The target was a type II toxin-antitoxin system HicA family toxin from a Chloroflexota bacterium.

Target sequence: MPYEYRYQVTRHGERVGSVTAEYHGRAIWTIYHPEFVDPGEPRTIERLDEALYAAGFEIMPDDSEA

Starting antibody Fv (heavy chain H: and light chain L:, each numbered sequentially): VH: EVQLVESGGGVVQPGRSLRLSCAASGFTFSSYYMHWVRQAPGKGLEWVAVIYSKSGRKYYADSVKGRFTISRDNSKSTLYLQMNNLRAEDTAVYYCARDLIDSDSDDYPLSLIGGYWGQGTLVTVSS VL: QSVLTQPPSVSAAPGQKVTISCSGSSSKFAYDYVSWYQQLPGTAPKLLIYDNNKRPSGIPDRFSGSKSGTSATLGITGLQTGDEADYYCGTYDIRYMSLVFGGGTKLTVL

A model of the two together, with the target as the first chain:
């Protein structure tokens, strides 16, 4: 199974969701915000990161991650 | 056809600043992630920074965080590196590199990579 | 924060095959994607291999890449004197969104 990294997603400093990225580059996310636009395939962390940043969100490592 | 031409290198004293430019041509500049990579004389490659194509999201190597700023002007097809508080350890040839990641493409590499490179510009930090 | 270790040098005769290894210091490297770069003397690096084993357009198939566990390998067959160069592996550290290069390997064609 691929190893997973977790990220929190914030907007204006408030947490609005999370991202899980696998080493194979696939990202799985839960984001509850009406302004988020799903970037579509391929579902890579870089593509998600750019779409999030363009819409005013930021990802950062989740400090609670083991 | 893809051309990347770096400029702005030179000899500076420690603590001073330089701004590097990379003029791009032969491709749709605004679609590609861009990198700076440096190579100290006689040493290996060291990644410095990346800037995403449209959003302007930026990431830096730990060795330059807080001192260097990557930026781009898509209307001028130009990538920049602002280097502040320069140290002797920053002495290197600085390469501009285009990623293979095309934010407008359906065919996406699985990771960030330096696909095309310029010839480099030399920065020497010497007292 | 991966460290990529390459042998400092390798050598082989024209027409022979050589391999260059790239070992990651972290067990997570087993799940990372590797790129390879050629740097001819006095020139900028050139991408040879990305995503472990894919060649960009224009790279001949005598250059190959593979990855198994925490070790990646660049293979070069039919060695030519023009292949004499420094070779670097690189990987993307997905946690910190950063590229990492190996220390480089000098290939001598004798």
């Amino acid at each position: 199974m691929p190893y997973e990294y977790r990220y929190q997603v914030t907007r204006h400093g408030e947490r609005v969701g999370s991202v899980t990225a696998e080493y194979h580059g696939r990202a799985i996310w839960t984001i509850y915000h009406p302004e988020f636009v799903d970037p579509g395939e391929p579902r890579t962390i870089e593509r998600l990161d750019e779409a999030l940043y363009a819409a005013g969100f930021e990802i950062m490592p989740d400090d609670s991650e083991a | 056809e893809v051309q990347l031409v770096e400029s702005g290198g030179g000899v500076v004293q420690p603590g001073r600043s330089l701004r590097l430019s990379c003029a791009a041509s032969g491709f749709t500049f605004s679609s590609y992630y861009m990198h700076w990579v440096r190579q100290a004389p006689g040493k290996g490659l060291e990644w410095v920074a990346v800037i995403y194509s449209k959003s302007g999201r930026k990431y830096y190597a730990d060795s330059v965080k807080g001192r260097f700023t990557i930026s781009r002007d898509n209307s001028k097809s130009t990538l920049y590196l602002q280097m502040n508080n320069l140290r002797a350890e920053d002495t290197a040839v600085y390469y501009c590199a285009r990623d293979l990641i095309d934010s407008d493409s359906d065919d996406y590499p699985l990771s960030l990579i330096g696909g095309y490179w310029g010839q480099g510009t030399l920065v020497t930090v010497s007292s | 924060q991966s460290v990529l270790t390459q042998p400092p040098s390798v050598s082989a005769a024209p027409g022979q095959k050589v391999t260059i290894s790239c070992s990651g210091s972290s067990s997570k490297f087993a799940y990372d994607y590797v790129s390879w770069y050629q740097q001819l003397p006095g020139t900028a690096p050139k991408l040879l291999i990305y995503d472990n084993n894919k060649r960009p357009s224009g790279i001949p198939d005598r250059f190959s890449g593979s990855k198994s566990g925490t070790s990646a390998t660049l293979g070069i067959t039919g060695l030519q004197t023009g292949d004499e160069a420094d070779y670097y592996c690189g990987t993307y550290d997905i946690r910190y969104m950063s590229l990492v290069f190996g220390g480089g390997t000098k290939l001598t064609v004798l």

Every structure and change in binding described here was predicted by computation, and none was measured.

## Trial 1: H:Y33R, H:I101N, H:S105D, L:M97H

The set H:Y33R, H:I101N, H:S105D and L:M97H was predicted to fall far short of the starting design, which remained the parent (the best design so far). Originally, H:Y33 in CDR-H1 hydrogen-bonded to E50 and the E46 backbone on a target helix. In CDR-H3, H:I101 rested on target E46 and H:S105 grazed R47, while L:M97 in CDR-L3 lay against target Y7 and I45. The variant could not be placed reliably, so its contacts offered no explanation.

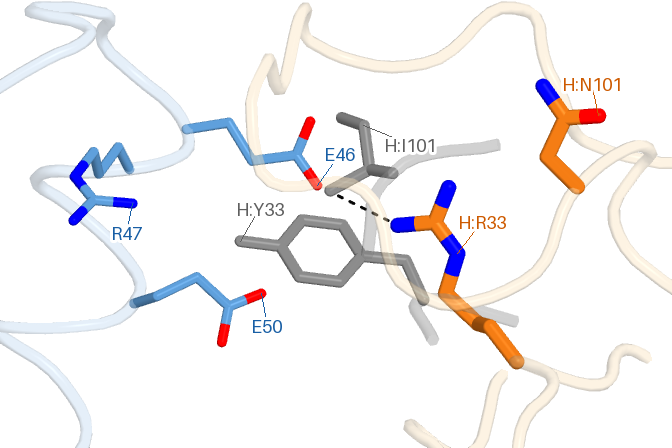
H:Y33R and H:I101N near target E46, R47 and E50, with old side chains in gray, new ones in orange and target residues in blue. In every panel, a dashed line is a polar contact in that particular model; the text goes by what most predictions agree on, which may be fewer bonds.

## Trial 2: H:Y52W

Given H:Y52W in CDR-H2, binding was expected to be greatly diminished. The tyrosine had lain against target D49 and E50 and hydrogen-bonded to D49. No dependable pose emerged for the variant, but tryptophan lacks the hydroxyl and may have been too bulky to fit against the helix.

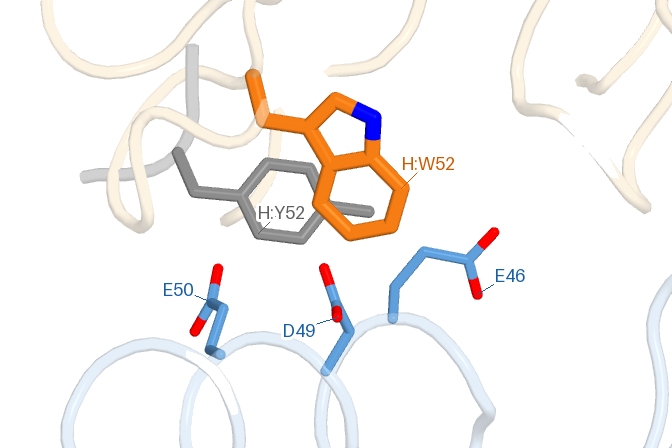
H:Y52W beside target E46, D49 and E50.

## Trial 3: H:D107Y, H:Y108F, H:L110V, L:I94F

The binder with H:D107Y, H:Y108F, H:L110V and L:I94F was a stronger predicted hit and became the parent. In CDR-L3, L:F94 kept the isoleucine's contact with target Y5 and its backbone hydrogen bond to Y7, and the larger ring also reached G25 and I45.

In CDR-H3, neither H:D107 nor H:Y107 made steady contact, H:F108 kept target R47 but left P42, and H:V110 brushed target G25 and E46 as well as H24. The H:S111 backbone gained a hydrogen bond to target E46, and L:M97 reached target D49. Fuller packing plausibly helped, though this trial could not divide the credit.

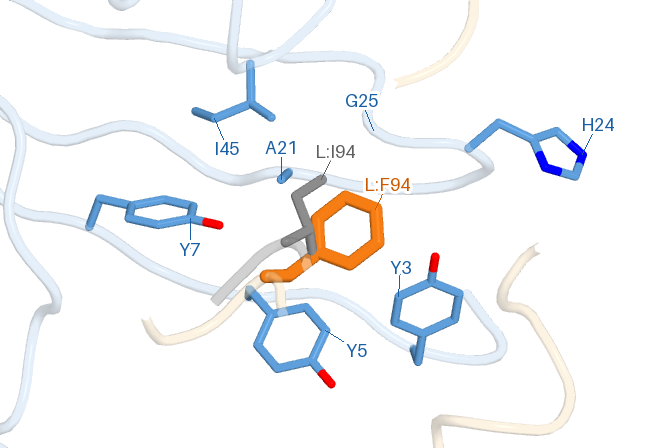
L:I94F among target residues including Y5, Y7, G25 and I45.

## Trial 4: H:K54R, H:R57Y, L:K28L, L:Y31M

Together, H:K54R, H:R57Y, L:K28L and L:Y31M were predicted to underperform the parent severely. In CDR-H2, the H:K54 backbone had hydrogen-bonded to target E50, while H:R57 formed a salt bridge with target D49 and contacted Y53 and I59. In CDR-L1, L:K28 and L:Y31 had covered the target's P2 to Y5 stretch. The variant had no trustworthy pose, so the loss of two positive charges facing an acidic target was only one possible cause.

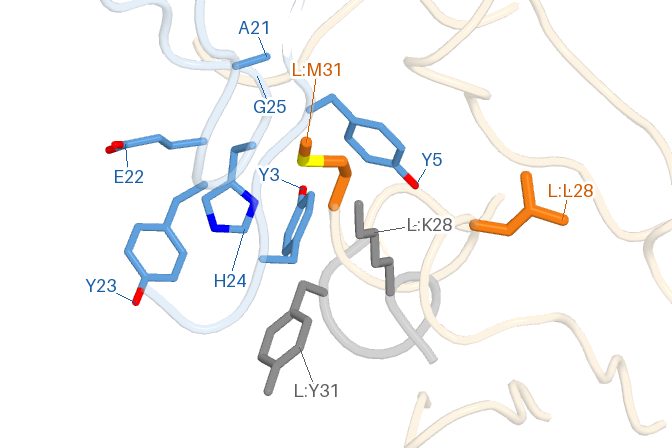
L:Y31M and L:K28L, with the variant laid onto the parent's pose, near target Y3, Y5, Y23 and H24.

## Trial 5: H:V110L

With the reversion H:V110L, the model expected diminished binding. Valine had lightly touched target H24, G25 and E46, whereas leucine made no steady contact. H:F108 also left target R47, and H:S111 lost its bond to target E46. This isolated valine as a useful part of trial 3, perhaps because its compact, branched side chain helped position CDR-H3.

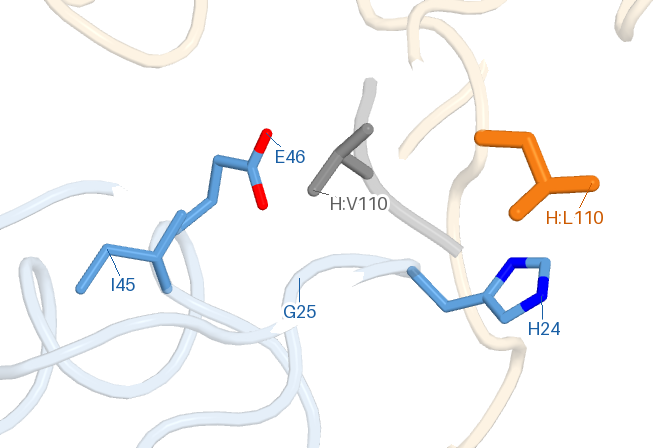
H:V110L near target H24, G25, I45 and E46.

## Trial 6: H:S53D

The binder carrying H:S53D in CDR-H2 was a weaker predicted hit than the parent. The serine's backbone hydrogen bond to target E50 disappeared, and the new carboxylate sat close to that glutamate, making repulsion a likely cause. H:Y33 also lost its bond to target E50, and H:F108 moved from target R47 to T44.

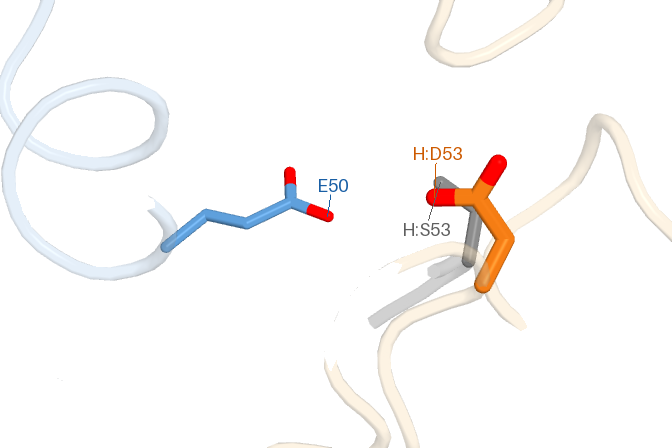
H:S53D beside target E50.

## Trial 7: H:Y33R

On its own, H:Y33R was computed to underperform the parent by a wide margin. Tyrosine had covered target E46 and E50 and hydrogen-bonded to E50, but arginine only skimmed E46. The pose shifted, separating H:S111 and L:Y92 from target E46 and H:F108 from target R47. A complementary charge apparently could not replace the ring's packing, which may also have mattered in trial 1.

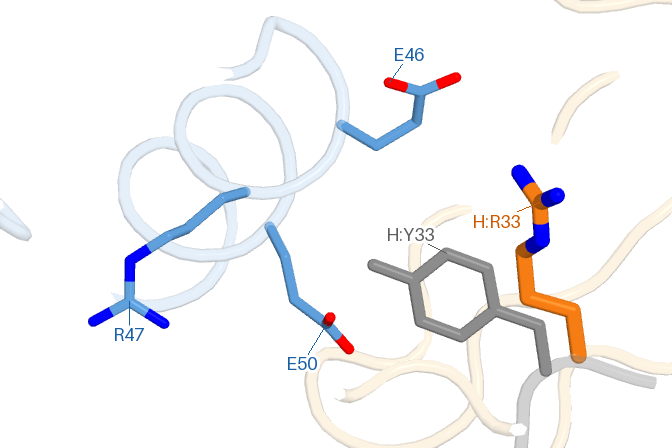
H:Y33R near target E46, R47 and E50.

## Trial 8: L:Y31A

Given L:Y31A in CDR-L1, binding was expected to weaken. Tyrosine had rested on target P2 and Y3, while alanine made no lasting contact, probably being too short to reach them. A new backbone hydrogen bond from L:K28 to target Y5 did not compensate, and H:F108 again left target R47.

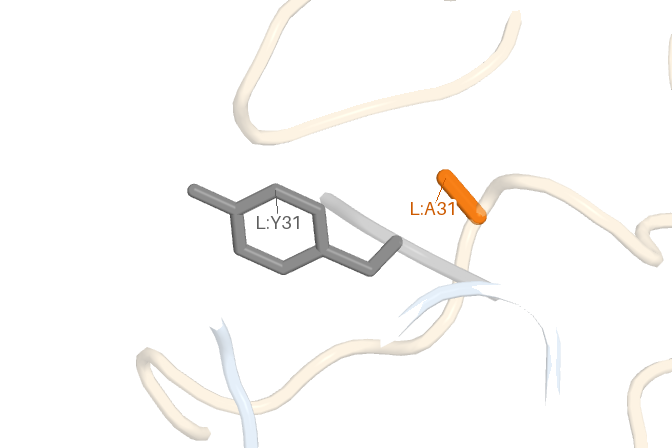
L:Y31A, with the parent laid onto the new pose and no target residue close enough to draw.

## Trial 9: H:Y33F

The binder with H:Y33F was modelled as a stronger hit and was carried forward as the parent. Phenylalanine still lay against target E46 and E50 but gave up the hydrogen bond to E50, while L:Y92 gained one to target E46. Alongside the arginine result, this suggested that the ring mattered here and the hydroxyl was dispensable, possibly because CDR-H2 already supplied partners for target E50.

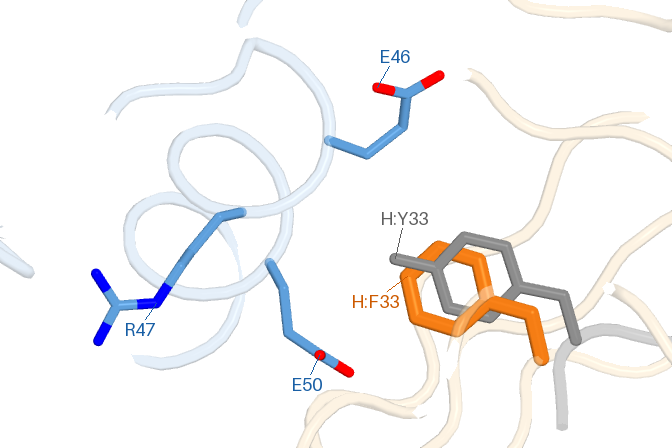
H:Y33F near target E46, R47 and E50.

## Trial 10: H:R57K

The mutation H:R57K was predicted to underperform the parent. Lysine stayed against target Y53 but formed its salt bridge with E58 instead of D49. Hydrogen bonds from L:K28 to target E4 and from L:Y92 to target E46 also disappeared. Positive charge alone seemed insufficient, and arginine's broad guanidinium group probably suited target D49 better.

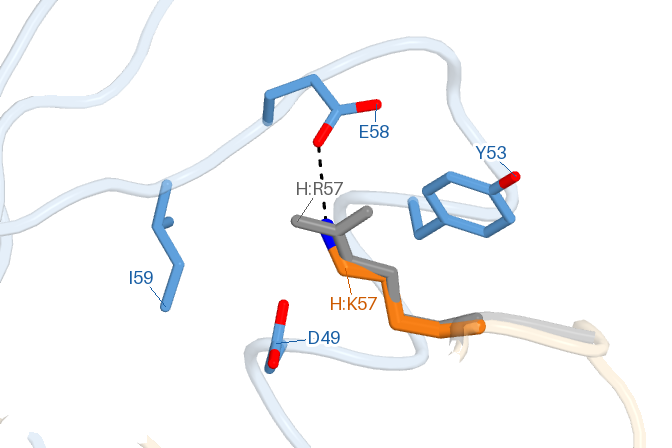
H:R57K among target D49, Y53, E58 and I59.

## Trial 11: L:D32S

With L:D32S in CDR-L1, the model expected reduced binding. Aspartate had only grazed target Y5, serine made no steady contact, and H:R57 gained a salt bridge to target E58. These contacts did not explain the decline.

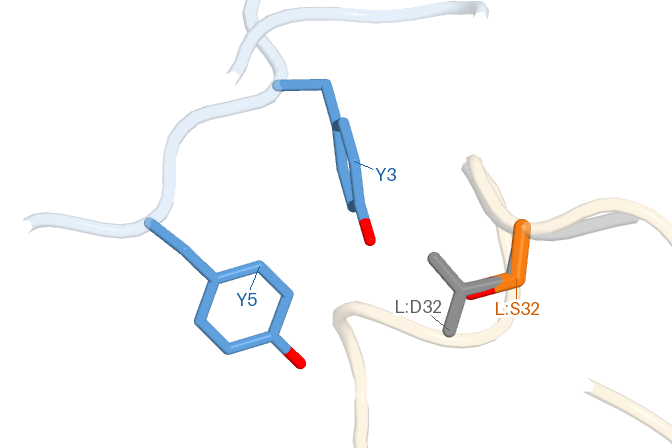
L:D32S near target Y3 and Y5.

## Trial 12: L:F94R

The binder bearing L:F94R was a weaker predicted hit than the parent. Arginine kept the contacts with target Y5, Y7 and I45, left G25, and added a salt bridge to E46 and a hydrogen bond to the Y23 backbone. However, H:I101 and H:S111 lost their hold on target E46, and L:M97 left target D49. The arginine may have competed with the heavy chain while bringing charge into a patch better suited to a ring.

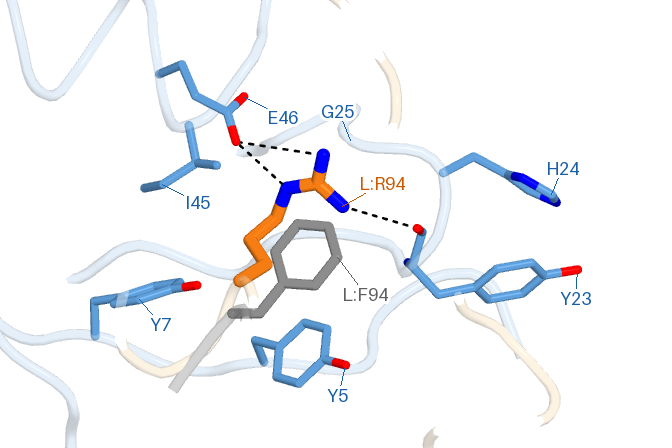
L:F94R among target Y5, Y7, Y23, I45 and E46.

## Trial 13: H:S111W

In CDR-H3, H:S111W was predicted to trail the parent by a large margin. Tryptophan pressed against target E46, but the serine's backbone hydrogen bond to that residue was lost, as was the packing of H:I101 and L:Y92 against it. The indole probably crowded a spot where both chains converged.

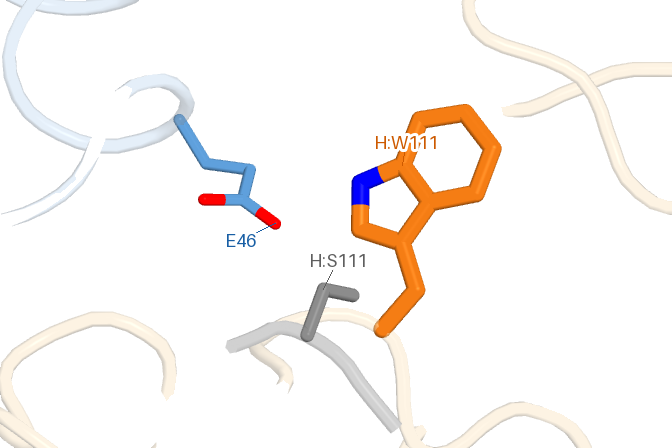
H:S111W beside target E46.

## Trial 14: H:Y52R, H:S53D, H:R57P, L:R95T

Given H:Y52R, H:S53D, H:R57P and L:R95T, expected binding fell sharply. H:R52 replaced the tyrosine's packing and hydrogen bond with salt bridges to target D49 and E50, while H:D53 again put like charge beside E50. H:P57 lay against the helix without the salt bridge to target D49, and L:T95 kept target P61 but lost the bridge to D63. The backbone bonds from H:S53, H:K54 and H:S55 to target E50 all vanished, suggesting a disturbed CDR-H2, though no single mutation could be blamed.

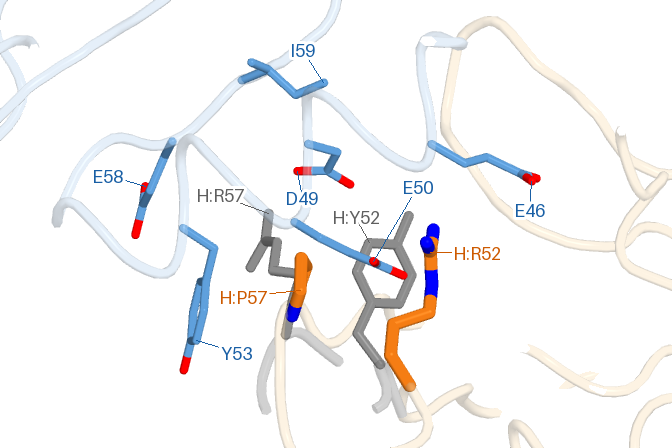
H:R57P and H:Y52R near target D49, E50, Y53 and E58.

## Trial 15: L:Y33D

The binder with L:Y33D in CDR-L1 was a stronger predicted hit and became the parent. Tyrosine had packed against and hydrogen-bonded to target H24. Aspartate instead lay against target Y23 and hydrogen-bonded to it and to the R26 backbone. Farther away, H:R57 gained a salt bridge to target E58 and a bond to the I59 backbone, although L:K28 and L:Y92 lost bonds to target E4 and E46. A short hydrogen-bond acceptor seemed to suit this turn of the target, perhaps helped by the positive charge of R26.

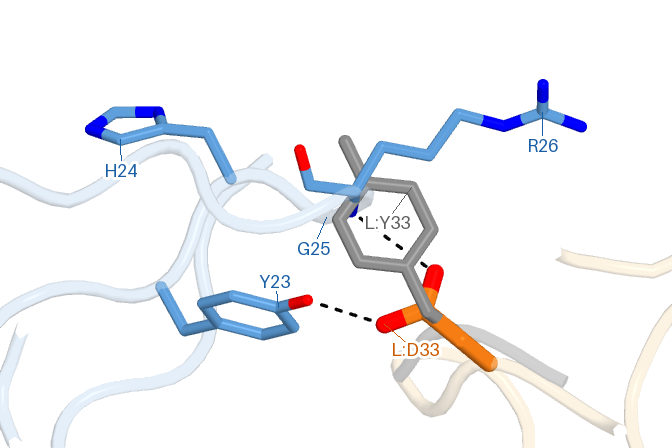
L:Y33D beside target Y23, H24, G25 and R26.

## Trial 16: L:F94Y

The mutation L:F94Y roughly matched the parent in predicted binding and was not kept. Both rings nestled among target Y5, Y23, W29 and I45, with the same backbone bond to Y7. Tyrosine added packing and a hydrogen bond with target E46, which may only have repaid the cost of removing water from those polar groups.

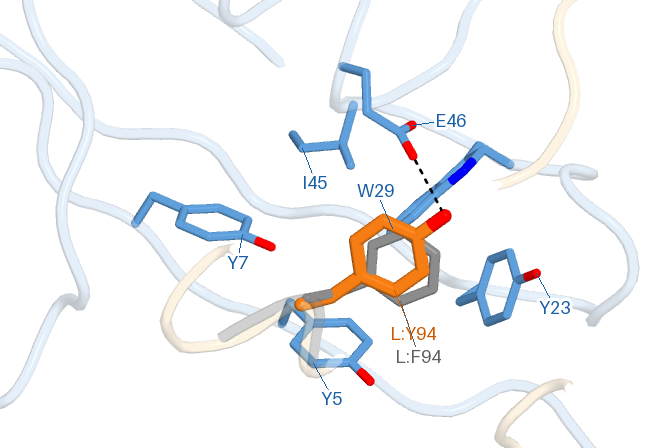
L:F94Y among target Y5, Y7, Y23, W29, I45 and E46.

## The best design and what the predictions favored

The design from trial 15 was the best overall, with predicted binding far better than at the start. It carried H:Y33F, H:D107Y, H:Y108F, H:L110V, L:Y33D and L:I94F.

Final sequence: VH: EVQLVESGGGVVQPGRSLRLSCAASGFTFSSYFMHWVRQAPGKGLEWVAVIYSKSGRKYYADSVKGRFTISRDNSKSTLYLQMNNLRAEDTAVYYCARDLIDSDSDYFPVSLIGGYWGQGTLVTVSS VL: QSVLTQPPSVSAAPGQKVTISCSGSSSKFAYDDVSWYQQLPGTAPKLLIYDNNKRPSGIPDRFSGSKSGTSATLGITGLQTGDEADYYCGTYDFRYMSLVFGGGTKLTVL

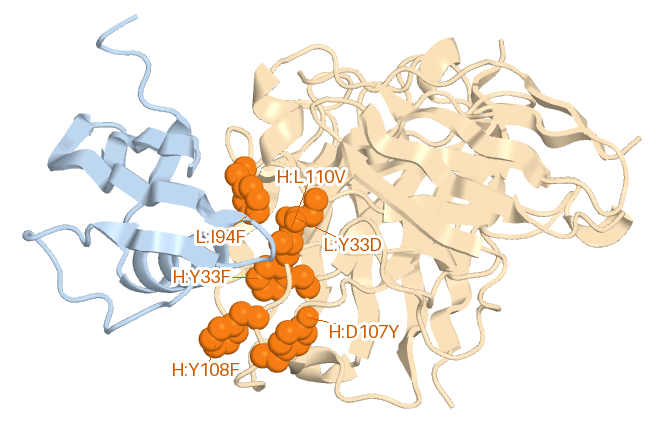
The whole final complex, with the target in pale blue, the binder in pale orange and side chains that differ from the start as orange spheres.

Against the target's acidic helix face of E46, D49 and E50, the predictions favored rings and well-placed hydrogen bonds. H:F33 supplied packing, H:Y52 and H:Y59 bonded to target D49, and the backbone from H:S53 to H:S55 held target E50. H:R57, preferred over lysine, bridged target D49 and E58. CDR-H3 did best with compact side chains at H:V110 and H:S111.

On the light chain, they favored phenylalanine or tyrosine at L:94 for the patch of target Y5, Y23, W29 and I45, the ring of L:Y31 over target P2 and Y3, and the short, acidic L:D33 beside target Y23 and R26. L:D32 was worth keeping despite its scant contact.

The changes to avoid were an acid at H:53, tryptophan at H:52 or H:111, and arginine in place of the rings at H:33 or L:94. Even on this acidic target, an added positive charge or salt bridge did not improve predicted binding when existing packing and backbone hydrogen bonds were lost along with it.